# Reading an antibody interface with a copper chaperone

The target is a eukaryotic cytochrome c oxidase copper chaperone. Its site consists of helical surfaces and neighbouring loops, and the binder is an antibody Fv.

Target sequence: MGNVSEKVEAASTSTTPNNETPKKLKPCCACPETKKVRDACIIENGEENCKHLIEAHKECMRKAGFNI

Starting design: VH: QVQLVQSGAEVKKPGASVKVSCKASGYSSEDDLTNWMRQAPGQGLEWMGWILQKGSKTTYADKFQGRVTFTLDTSISTAYMELSRLRSDDTAVYYCARESPDSVNFFALSIWGQGTLVTVSS VL: DVVMTQSPLSLPVTLGQPASISCRSSQSLVNEFLETLLHWYLQKPGQSPQLLIYEADNRDSGVPDRFSGSGSGTDFTLKISRVEAEDVGVYYCMQAINNRLTFGQGTKLEIK

Here is the predicted structure of the unmutated complex.
């Protein structure tokens, strides 16, 4: 009653290791799209002229679980 | 993949000006933000300011306001730093640096030029 | 003006031993988005600076895991768990609050 599969994975050299960092992101790195747009606006126009983009990033961060 | 290549060493007399170039290879973007630093012999790093490609917007450190000018020639992907009214304590290695194009981390300067020695002596 | 103060300024270390470098700012480096605008650089002898740690505790790509950063607010630490000969050089912290940069004075790490 052996349940030993001797079949080698013929289709691939399996290289699916756990190669990702934990899915829990830090504030530095969450919501990269809104962060990029926010930063570009602030650099070019000053923070006071970017309130809508600032709020868009804050909203994305809240959806990601940050208390902002 | 992105490299910053700076112009060669310069020897100047007090009162002169110097213009250092910083050419980016492999990539150019309106969001490019080139920072300039200097380092006097045996001393620490000192930030001089930055220039944003979009709109050629600049910010200068207070110490250099009125003596330094940053400019761009986007046709050749090159930033320039010009320092006027040189004095002996402006002798330093001058660096340009910027973020990786893939970075979302503000002012995390991962790409640096090789440095340009400017010697100011009578 | 944000003042950045590093200690020690000179750090002789025995190979294979841990090292720790302190960086203090005159004001908080944490912004309203909970981002910490503090980065660490290493300048090896004769080379340009290289980024080690971004936003206080994130290693840049290719940086060995013996390097770690920590801290929040005004007090930050860079640690090397086991110093290697290639770690010799000057370490700088740098703040980026309000889109203006300030470097610490540097900490020269040497093998004794």
């Amino acid at each position: 009653m052996g349940n030993v599969s001797e079949k080698v994975e013929a289709a691939s050299t399996s290289t699916t290791p756990n190669n990702e960092t934990p899915k829990k992101l830090k504030p530095c790195c969450a919501c990269p799209e809104t962060k990029k747009v926010r930063d570009a606006c602030i650099i070019e126009n000053g923070e006071e002229n970017c309130k809508h983009l600032i709020e868009a990033h804050k909203e994305c961060m809240r959806k990601a679980g940050f208390n902002i | 993949q992105v490299q910053l290549v700076q112009s060669g060493a310069e020897v100047k007399k007090p009162g002169a000006s110097v213009k250092v170039s910083c050419k980016a290879s492999g990539y150019s973007s309106e969001d490019d933000l080139t920072n300039w630093m200097r380092q006097a012999p045996g001393q620490g790093l000192e930030w001089m300011g930055w220039i944003l490609q979009k709109g050629s917007k600049t910010t200068y450190a207070d110490k250099f306001q009125g003596r330094v000018t940053f400019t761009l020639d986007t046709s050749i992907s090159t930033a320039y730093m010009e320092l006027s009214r040189l004095r002996s304590d402006d002798t330093a290695v001058y660096y340009c640096a910027r973020e990786s194009p893939d970075s979302v981390n503000f002012f995390a300067l991962s790409i640096w030029g090789q440095g340009t020695l400017v010697t100011v002596s009578s | 003006d944000v003042v950045m103060t590093q200690s020690p300024l000179s750090l002789p270390v025995t190979l294979g031993q841990p090292a720790s470098i302190s960086c203090r700012s005159s004001q908080s480096l944490v912004n309203e988005f909970l981002e910490t605008l503090l980065h660490w650089y290493l300048q090896k002898p004769g080379q340009s600076p290289q980024l080690l740690i971004y936003e206080a505790d994130n290693r840049d790509s290719g940086v060995p895991d013996r390097f770690s950063g920590s801290g929040s607010g005004t007090d930050f630490t860079l640690k090397i768990s086991r110093v290697e000969a290639e770690d010799v050089g000057v370490y700088y912290c740098m703040q980026a609050i309000n889109n203006r940069l300030t470097f610490g004075q540097g900490t020269k790490l040497e093998i004794k």

Every structure and outcome here comes from computation, not from laboratory measurement. Numbering is sequential along each chain. Binder residues are marked heavy or light, and all others belong to the target.

## The helix carrying K35, R38 and I43

Q: Heavy F106 in CDR-H3 rests against target D39 and I43, while light E35 in CDR-L1 forms salt bridges with K35 and R38. Is heavy F106->S + light E35->A beneficial, detrimental or neutral?

A: Strongly detrimental, the prediction says, and no reliable pose emerges. Losing both an aromatic surface and a complementary charge could explain this, but the trial cannot separate them.

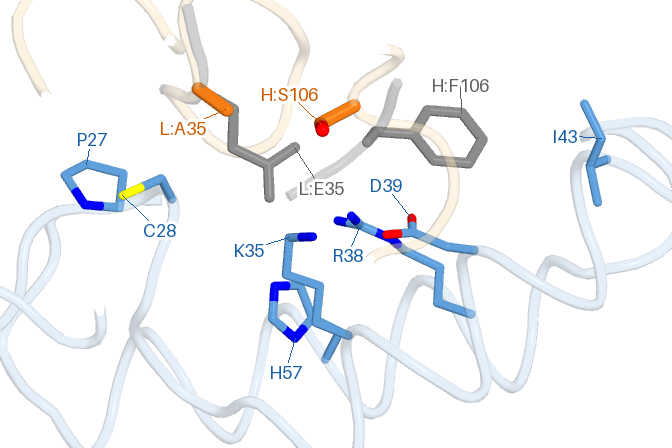
Light E35->A + heavy F106->S near target K35, R38, D39 and I43, with old side chains gray, new ones orange and target residues blue. The close-ups each come from a single predicted structure, whose polar contacts are dashed; the text follows the consensus of the predictions, so the two can differ.

Q: Heavy L33 in CDR-H1 lies against target I43. Does binding rise after heavy L33->N?

A: No, predicted binding falls. Asparagine only grazes I43, and heavy F107 and light N99 also lose their packing there. A polar amide probably suits this hydrophobic cluster poorly.

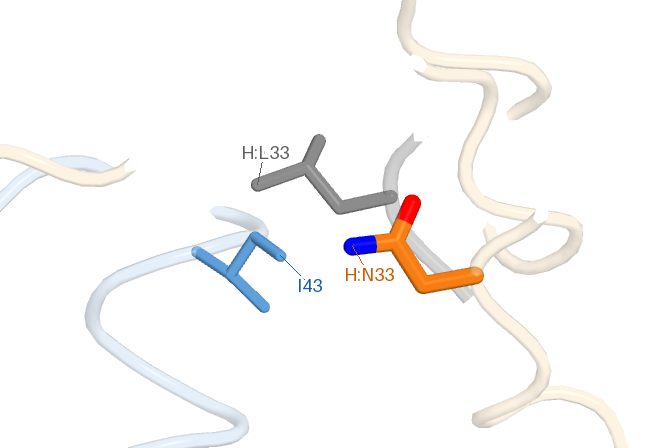
Heavy L33->N beside target I43.

Q: Briefly, what does heavy F106->N, replacing the ring against target D39 and I43, do to binding?

A: It impairs predicted binding. Asparagine merely brushes K35 and D39. Heavy V104 gains packing on K35 and light E35 on P27, but heavy N105 loses its hydrogen bond to the C28 backbone. The ring's cover over I43 is probably missed.

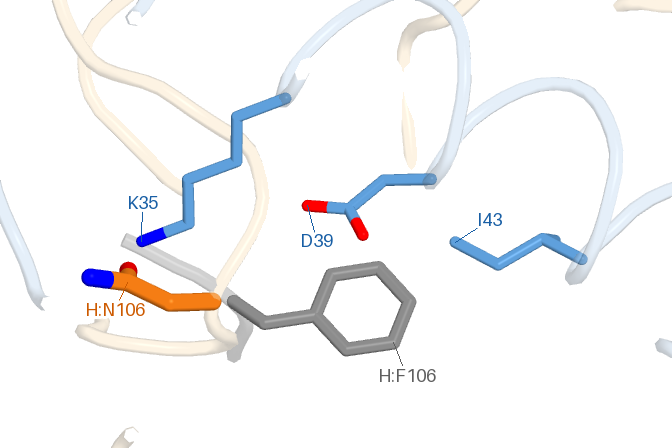
Heavy F106->N with target K35, D39 and I43.

Q: Heavy D31 in CDR-H1 grazes target A40, and light N99 in CDR-L3 sits against I43. How does heavy D31->H + light N99->L compare with the best design so far, still the starting one?

A: It probably matches it, and is not kept. Histidine finds no steady contact, leucine only skims I42 and I43, and heavy F107 loses its I43 packing as light E35 gains some on P27. Added hydrophobicity seems to offer little without a close fit.

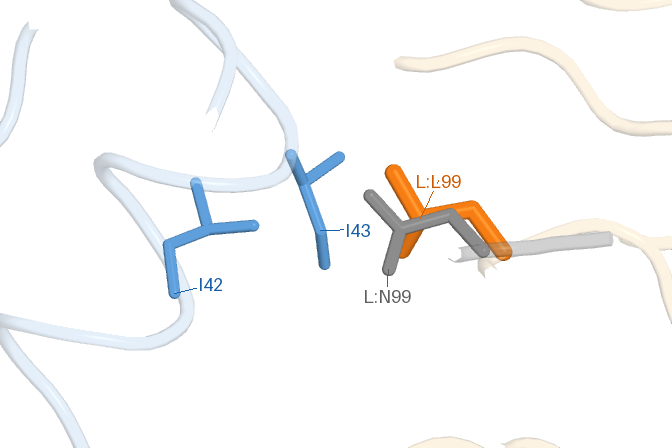
Light N99->L beside target I42 and I43.

Q: Light E35 pairs with target K35 and R38. Which label fits light E35->W: beneficial, detrimental or neutral?

A: Detrimental, by a large predicted margin, with no dependable placement of the binder. Tryptophan cannot form those salt bridges, and its bulk may add to the trouble.

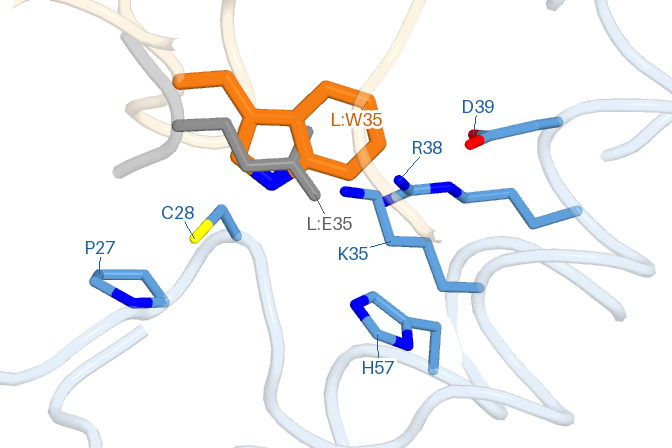
Light E35->W among target P27, C28, K35, R38, D39 and H57.

Q: Does binding rise when heavy L33->F enlarges the leucine that meets target I43?

A: No, it is predicted to fall. Phenylalanine still packs against I43, so the contacts do not explain the loss. With asparagine also worse, this position may prefer leucine's shape as well as its hydrophobicity.

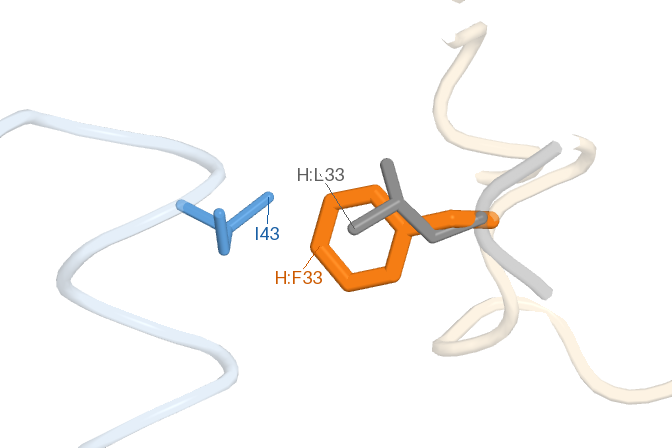
Heavy L33->F beside target I43.

Q: Heavy F107 in CDR-H3 leans on target I43, and light E35 bridges to K35 and R38. In brief, how does heavy F107->R + light E35->T affect binding?

A: It severely impairs modelled binding, leaving no trustworthy pose. Arginine brings charge to a hydrophobic contact and threonine removes it from an ionic one. Either or both could be responsible.

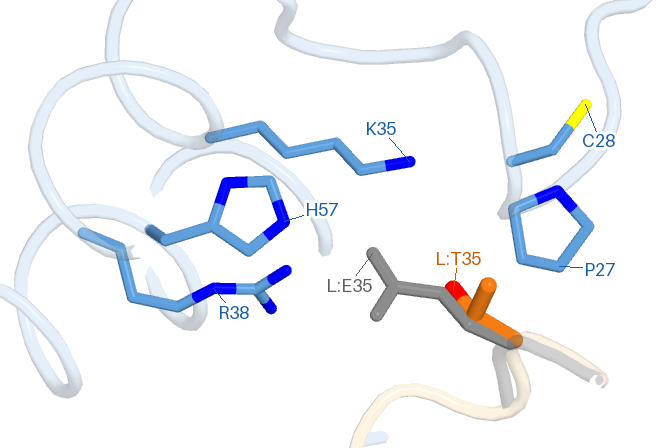
Light E35->T near target K35 and R38, with the variant laid onto the earlier design's pose.

Q: Light E35->Y gives target K35 and R38 a tyrosine in place of their acidic partner. How does it compare with the best design so far?

A: It probably underperforms badly, and no pose is predicted with confidence. A neutral hydroxyl on a large ring apparently cannot replace the carboxylate. The starting design stays.

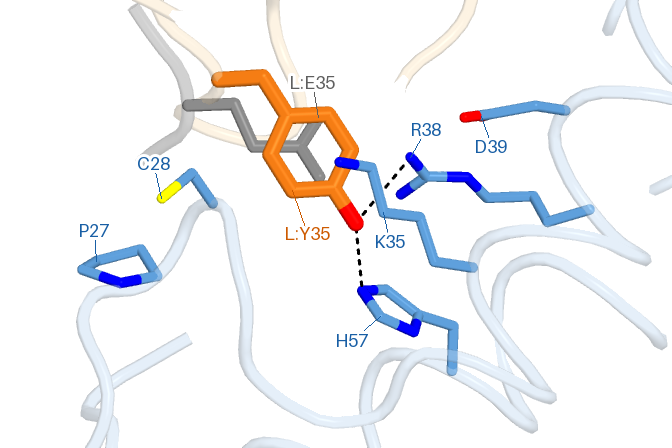
Light E35->Y among target P27, C28, K35, R38, D39 and H57.

## Around E44, E47 and K58

Q: Heavy G55 in CDR-H2 has no steady target contact. Light E32 in CDR-L1 forms a salt bridge with K58 and lies near the like charge of E47. Is heavy G55->N + light E32->Q beneficial, detrimental or neutral?

A: Beneficial in the prediction, and both edits are carried forward. Glutamine hydrogen-bonds to E47 and K58 and packs against K58, while asparagine lightly touches E44. An amide both donates and accepts hydrogen bonds, so glutamine plausibly removes repulsion while still engaging the lysine. Neither edit is tested alone, so the credit stays with the pair.

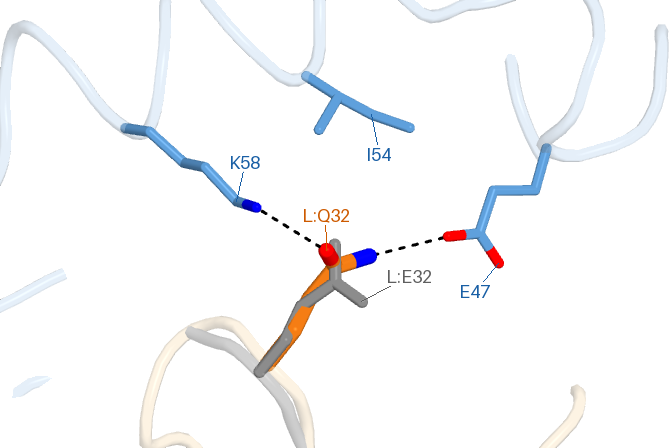
Light E32->Q with target E47, I54 and K58, the old binder laid onto the new pose.

## CDR-H3 and the rim of the interface

Q: Heavy S110 in CDR-H3 makes no lasting contact with the target. Does binding rise after heavy S110->G?

A: Yes, predicted binding rises, and this becomes the best design so far. Glycine has no steady contact either, but heavy F106 gains packing on A40 and light E35 on K35, while heavy N105 loses its hydrogen bond to the C28 backbone. Glycine's backbone freedom may let the loop settle differently.

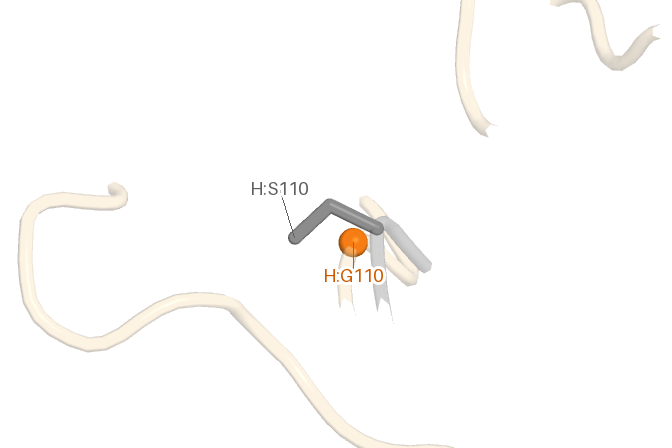
Heavy S110->G, with no target residue close enough to draw.

Q: Heavy D31 now rests against target A40. Briefly, what does heavy D31->L mean for binding?

A: No effect is predicted, so aspartate stays. Leucine rests against A40 too, suggesting that this contact does not depend on charge.

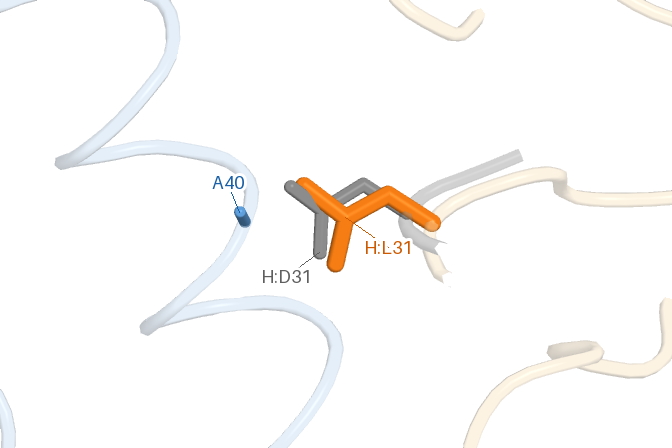
Heavy D31->L beside target A40.

Q: Heavy F106 now covers target K36, D39, A40 and I43. How does heavy F106->Y fare against the best design so far?

A: It probably matches it, and is not adopted. Tyrosine keeps D39, A40 and I43 but not K36, while heavy D102 and heavy V104 reach target G2 and V4, respectively. Given the earlier loss with asparagine, the ring seems to be what matters.

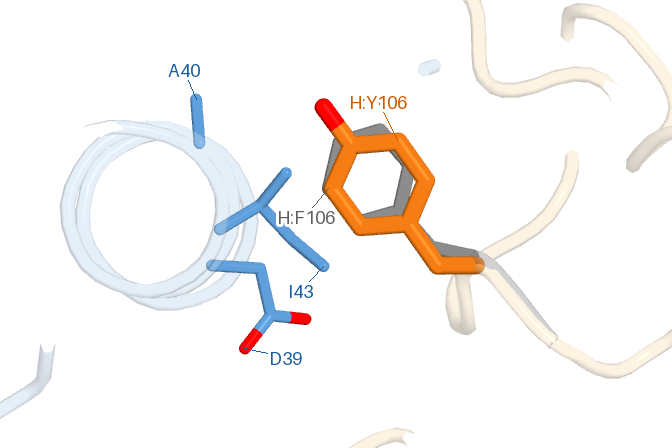
Heavy F106->Y with target D39, A40 and I43, the old binder laid onto the new pose.

Q: Neither light V30 in CDR-L1 nor light D60 in CDR-L2 steadily touches the target. Would you label light V30->L + light D60->F beneficial, detrimental or neutral?

A: Neutral, as computed, and the pair is dropped. Heavy F107 loses its I43 packing, and neither new residue engages the target, so their added hydrophobic surface probably goes unused.

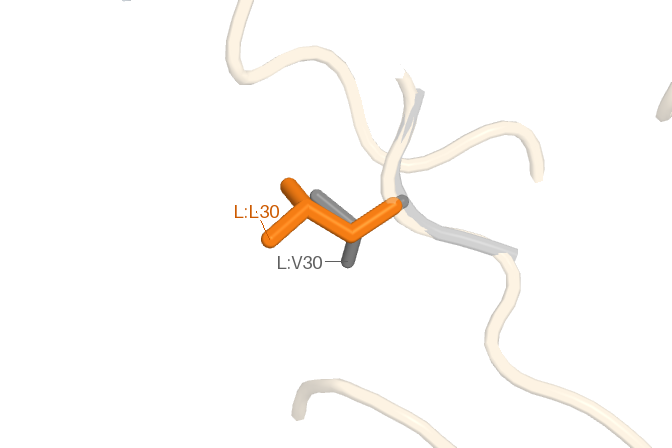
Light V30->L, with no target residue near enough to show.

Q: Heavy N55 brushes target E44, and heavy F107 lies on I43. Does binding rise after heavy N55->L + heavy F107->M?

A: No, predicted binding stays flat, and neither edit is kept. Leucine packs against E44, while methionine only grazes I43. Light Y54 gains packing on C28, heavy K57 loses it on E44, and heavy D31 comes near E44's like charge. Gains and losses may cancel.

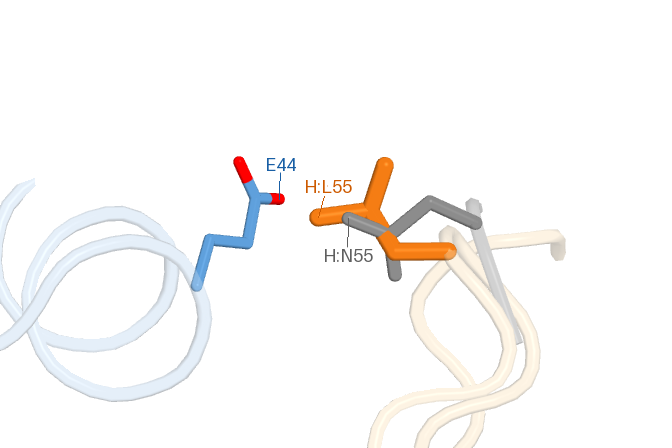
Heavy N55->L beside target E44.

Q: In CDR-H3, the heavy S103 backbone hydrogen-bonds to target K36, and heavy V104 skims C28, C29, P32 and K35. In short, what does heavy S103->F + heavy V104->N do to binding?

A: It impairs computed binding. Phenylalanine finds no steady partner. Asparagine packs against K35, but light E35 loses its packing there, and heavy F106 loses its own on A40 and I43. Together the edits may shift the loop and unseat that ring.

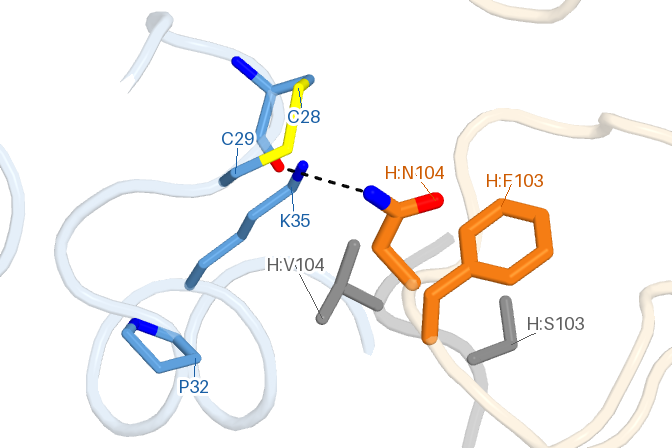
Heavy S103->F + heavy V104->N with target C28, C29, P32 and K35.

## The cysteine loop and the CDR2 regions

Q: Heavy F107 meets target I43, and light Y54 in the framework just reaches C29. How does heavy F107->I + light Y54->H compare with the best design so far?

A: It probably underperforms. Neither replacement holds a target contact, and heavy F106 loses its A40 packing. The smaller side chains may support the interface less well, though their separate effects are unknown.

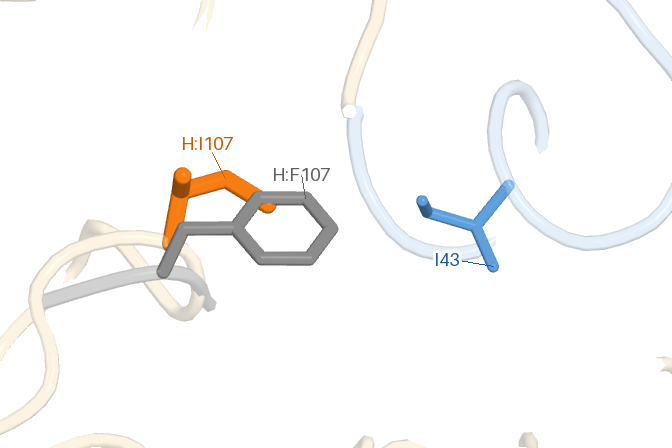
Heavy F107->I beside target I43.

Q: Light E35 packs against target K35 and pairs with K35 and R38. Light E55 in CDR-L2 also pairs with K35 and rests on C28. Is light E35->F + light E55->M beneficial, detrimental or neutral?

A: Heavily detrimental in the prediction, with no credible pose. Removing both carboxylates probably leaves the target's basic patch without counter-charges.

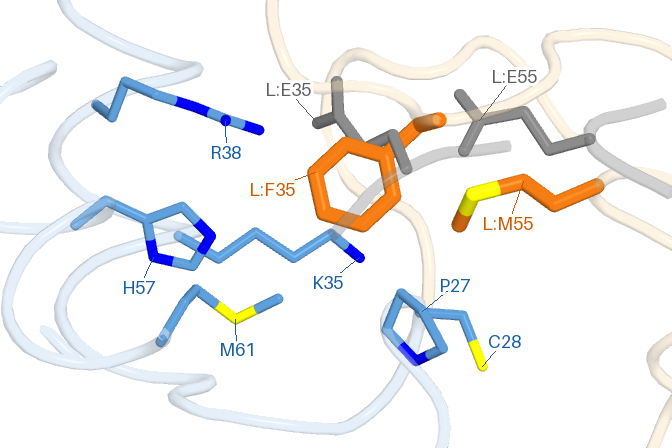
Light E35->F + light E55->M among target P27, C28, K35, R38, H57 and M61.

Q: Heavy Q53 in CDR-H2 has no stable target contact. Does binding rise after heavy Q53->R?

A: No, it is expected to stay level, and glutamine remains. Arginine makes no stable contact either, so its charge apparently finds no partner.

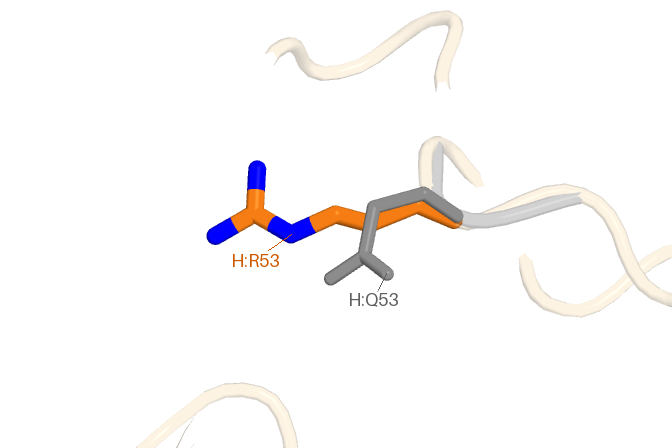
Heavy Q53->R, with the old binder laid onto the new pose and no target residue close enough to draw.

## The whole interface

The best design overall carries heavy G55->N + light E32->Q + heavy S110->G. It is predicted to bind far better than the start, and its interface is modelled with confidence.

Final design: VH: QVQLVQSGAEVKKPGASVKVSCKASGYSSEDDLTNWMRQAPGQGLEWMGWILQKNSKTTYADKFQGRVTFTLDTSISTAYMELSRLRSDDTAVYYCARESPDSVNFFALGIWGQGTLVTVSS VL: DVVMTQSPLSLPVTLGQPASISCRSSQSLVNQFLETLLHWYLQKPGQSPQLLIYEADNRDSGVPDRFSGSGSGTDFTLKISRVEAEDVGVYYCMQAINNRLTFGQGTKLEIK

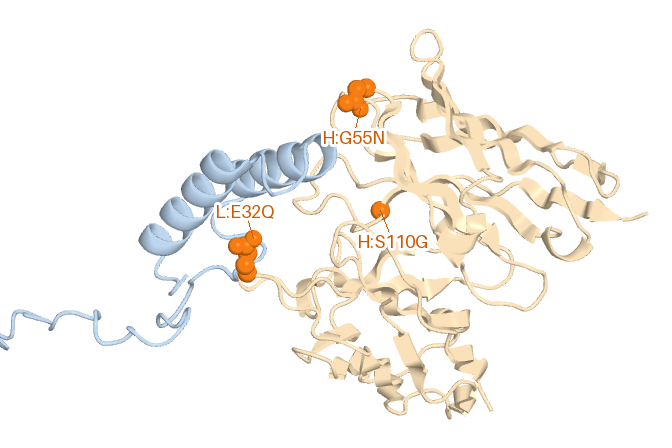
The final complex, with the target pale blue, the binder pale orange and side chains that differ from the start as orange spheres.

What does this target want? The predictions favor acidic side chains facing K35 and R38, supplied by light E35 and, for K35, light E55. Every variant lacking light E35 fares far worse, although only bulky replacements are tested alone.

Around target I43, they favor a fitted hydrophobic cluster: leucine at heavy 33 and phenylalanine or tyrosine at heavy 106. Heavy F107 joins the cluster, but its own importance is less certain. Between E47 and K58, they favor neutral glutamine at light 32, at least alongside heavy N55. Glycine at heavy 110 appears to help indirectly.

Other modelled contacts remain untested by edits, including heavy W50 and heavy L52 on I43, heavy K54 with E44, light F33 against I54 and H57, and light D57 with K26.

The predictions argue against stripping acids from opposite the basic patch, putting small polar residues at heavy 33 or heavy 106, or enlarging heavy 33 to phenylalanine. They show no gain from extra hydrophobic surface or charge that never reaches the target.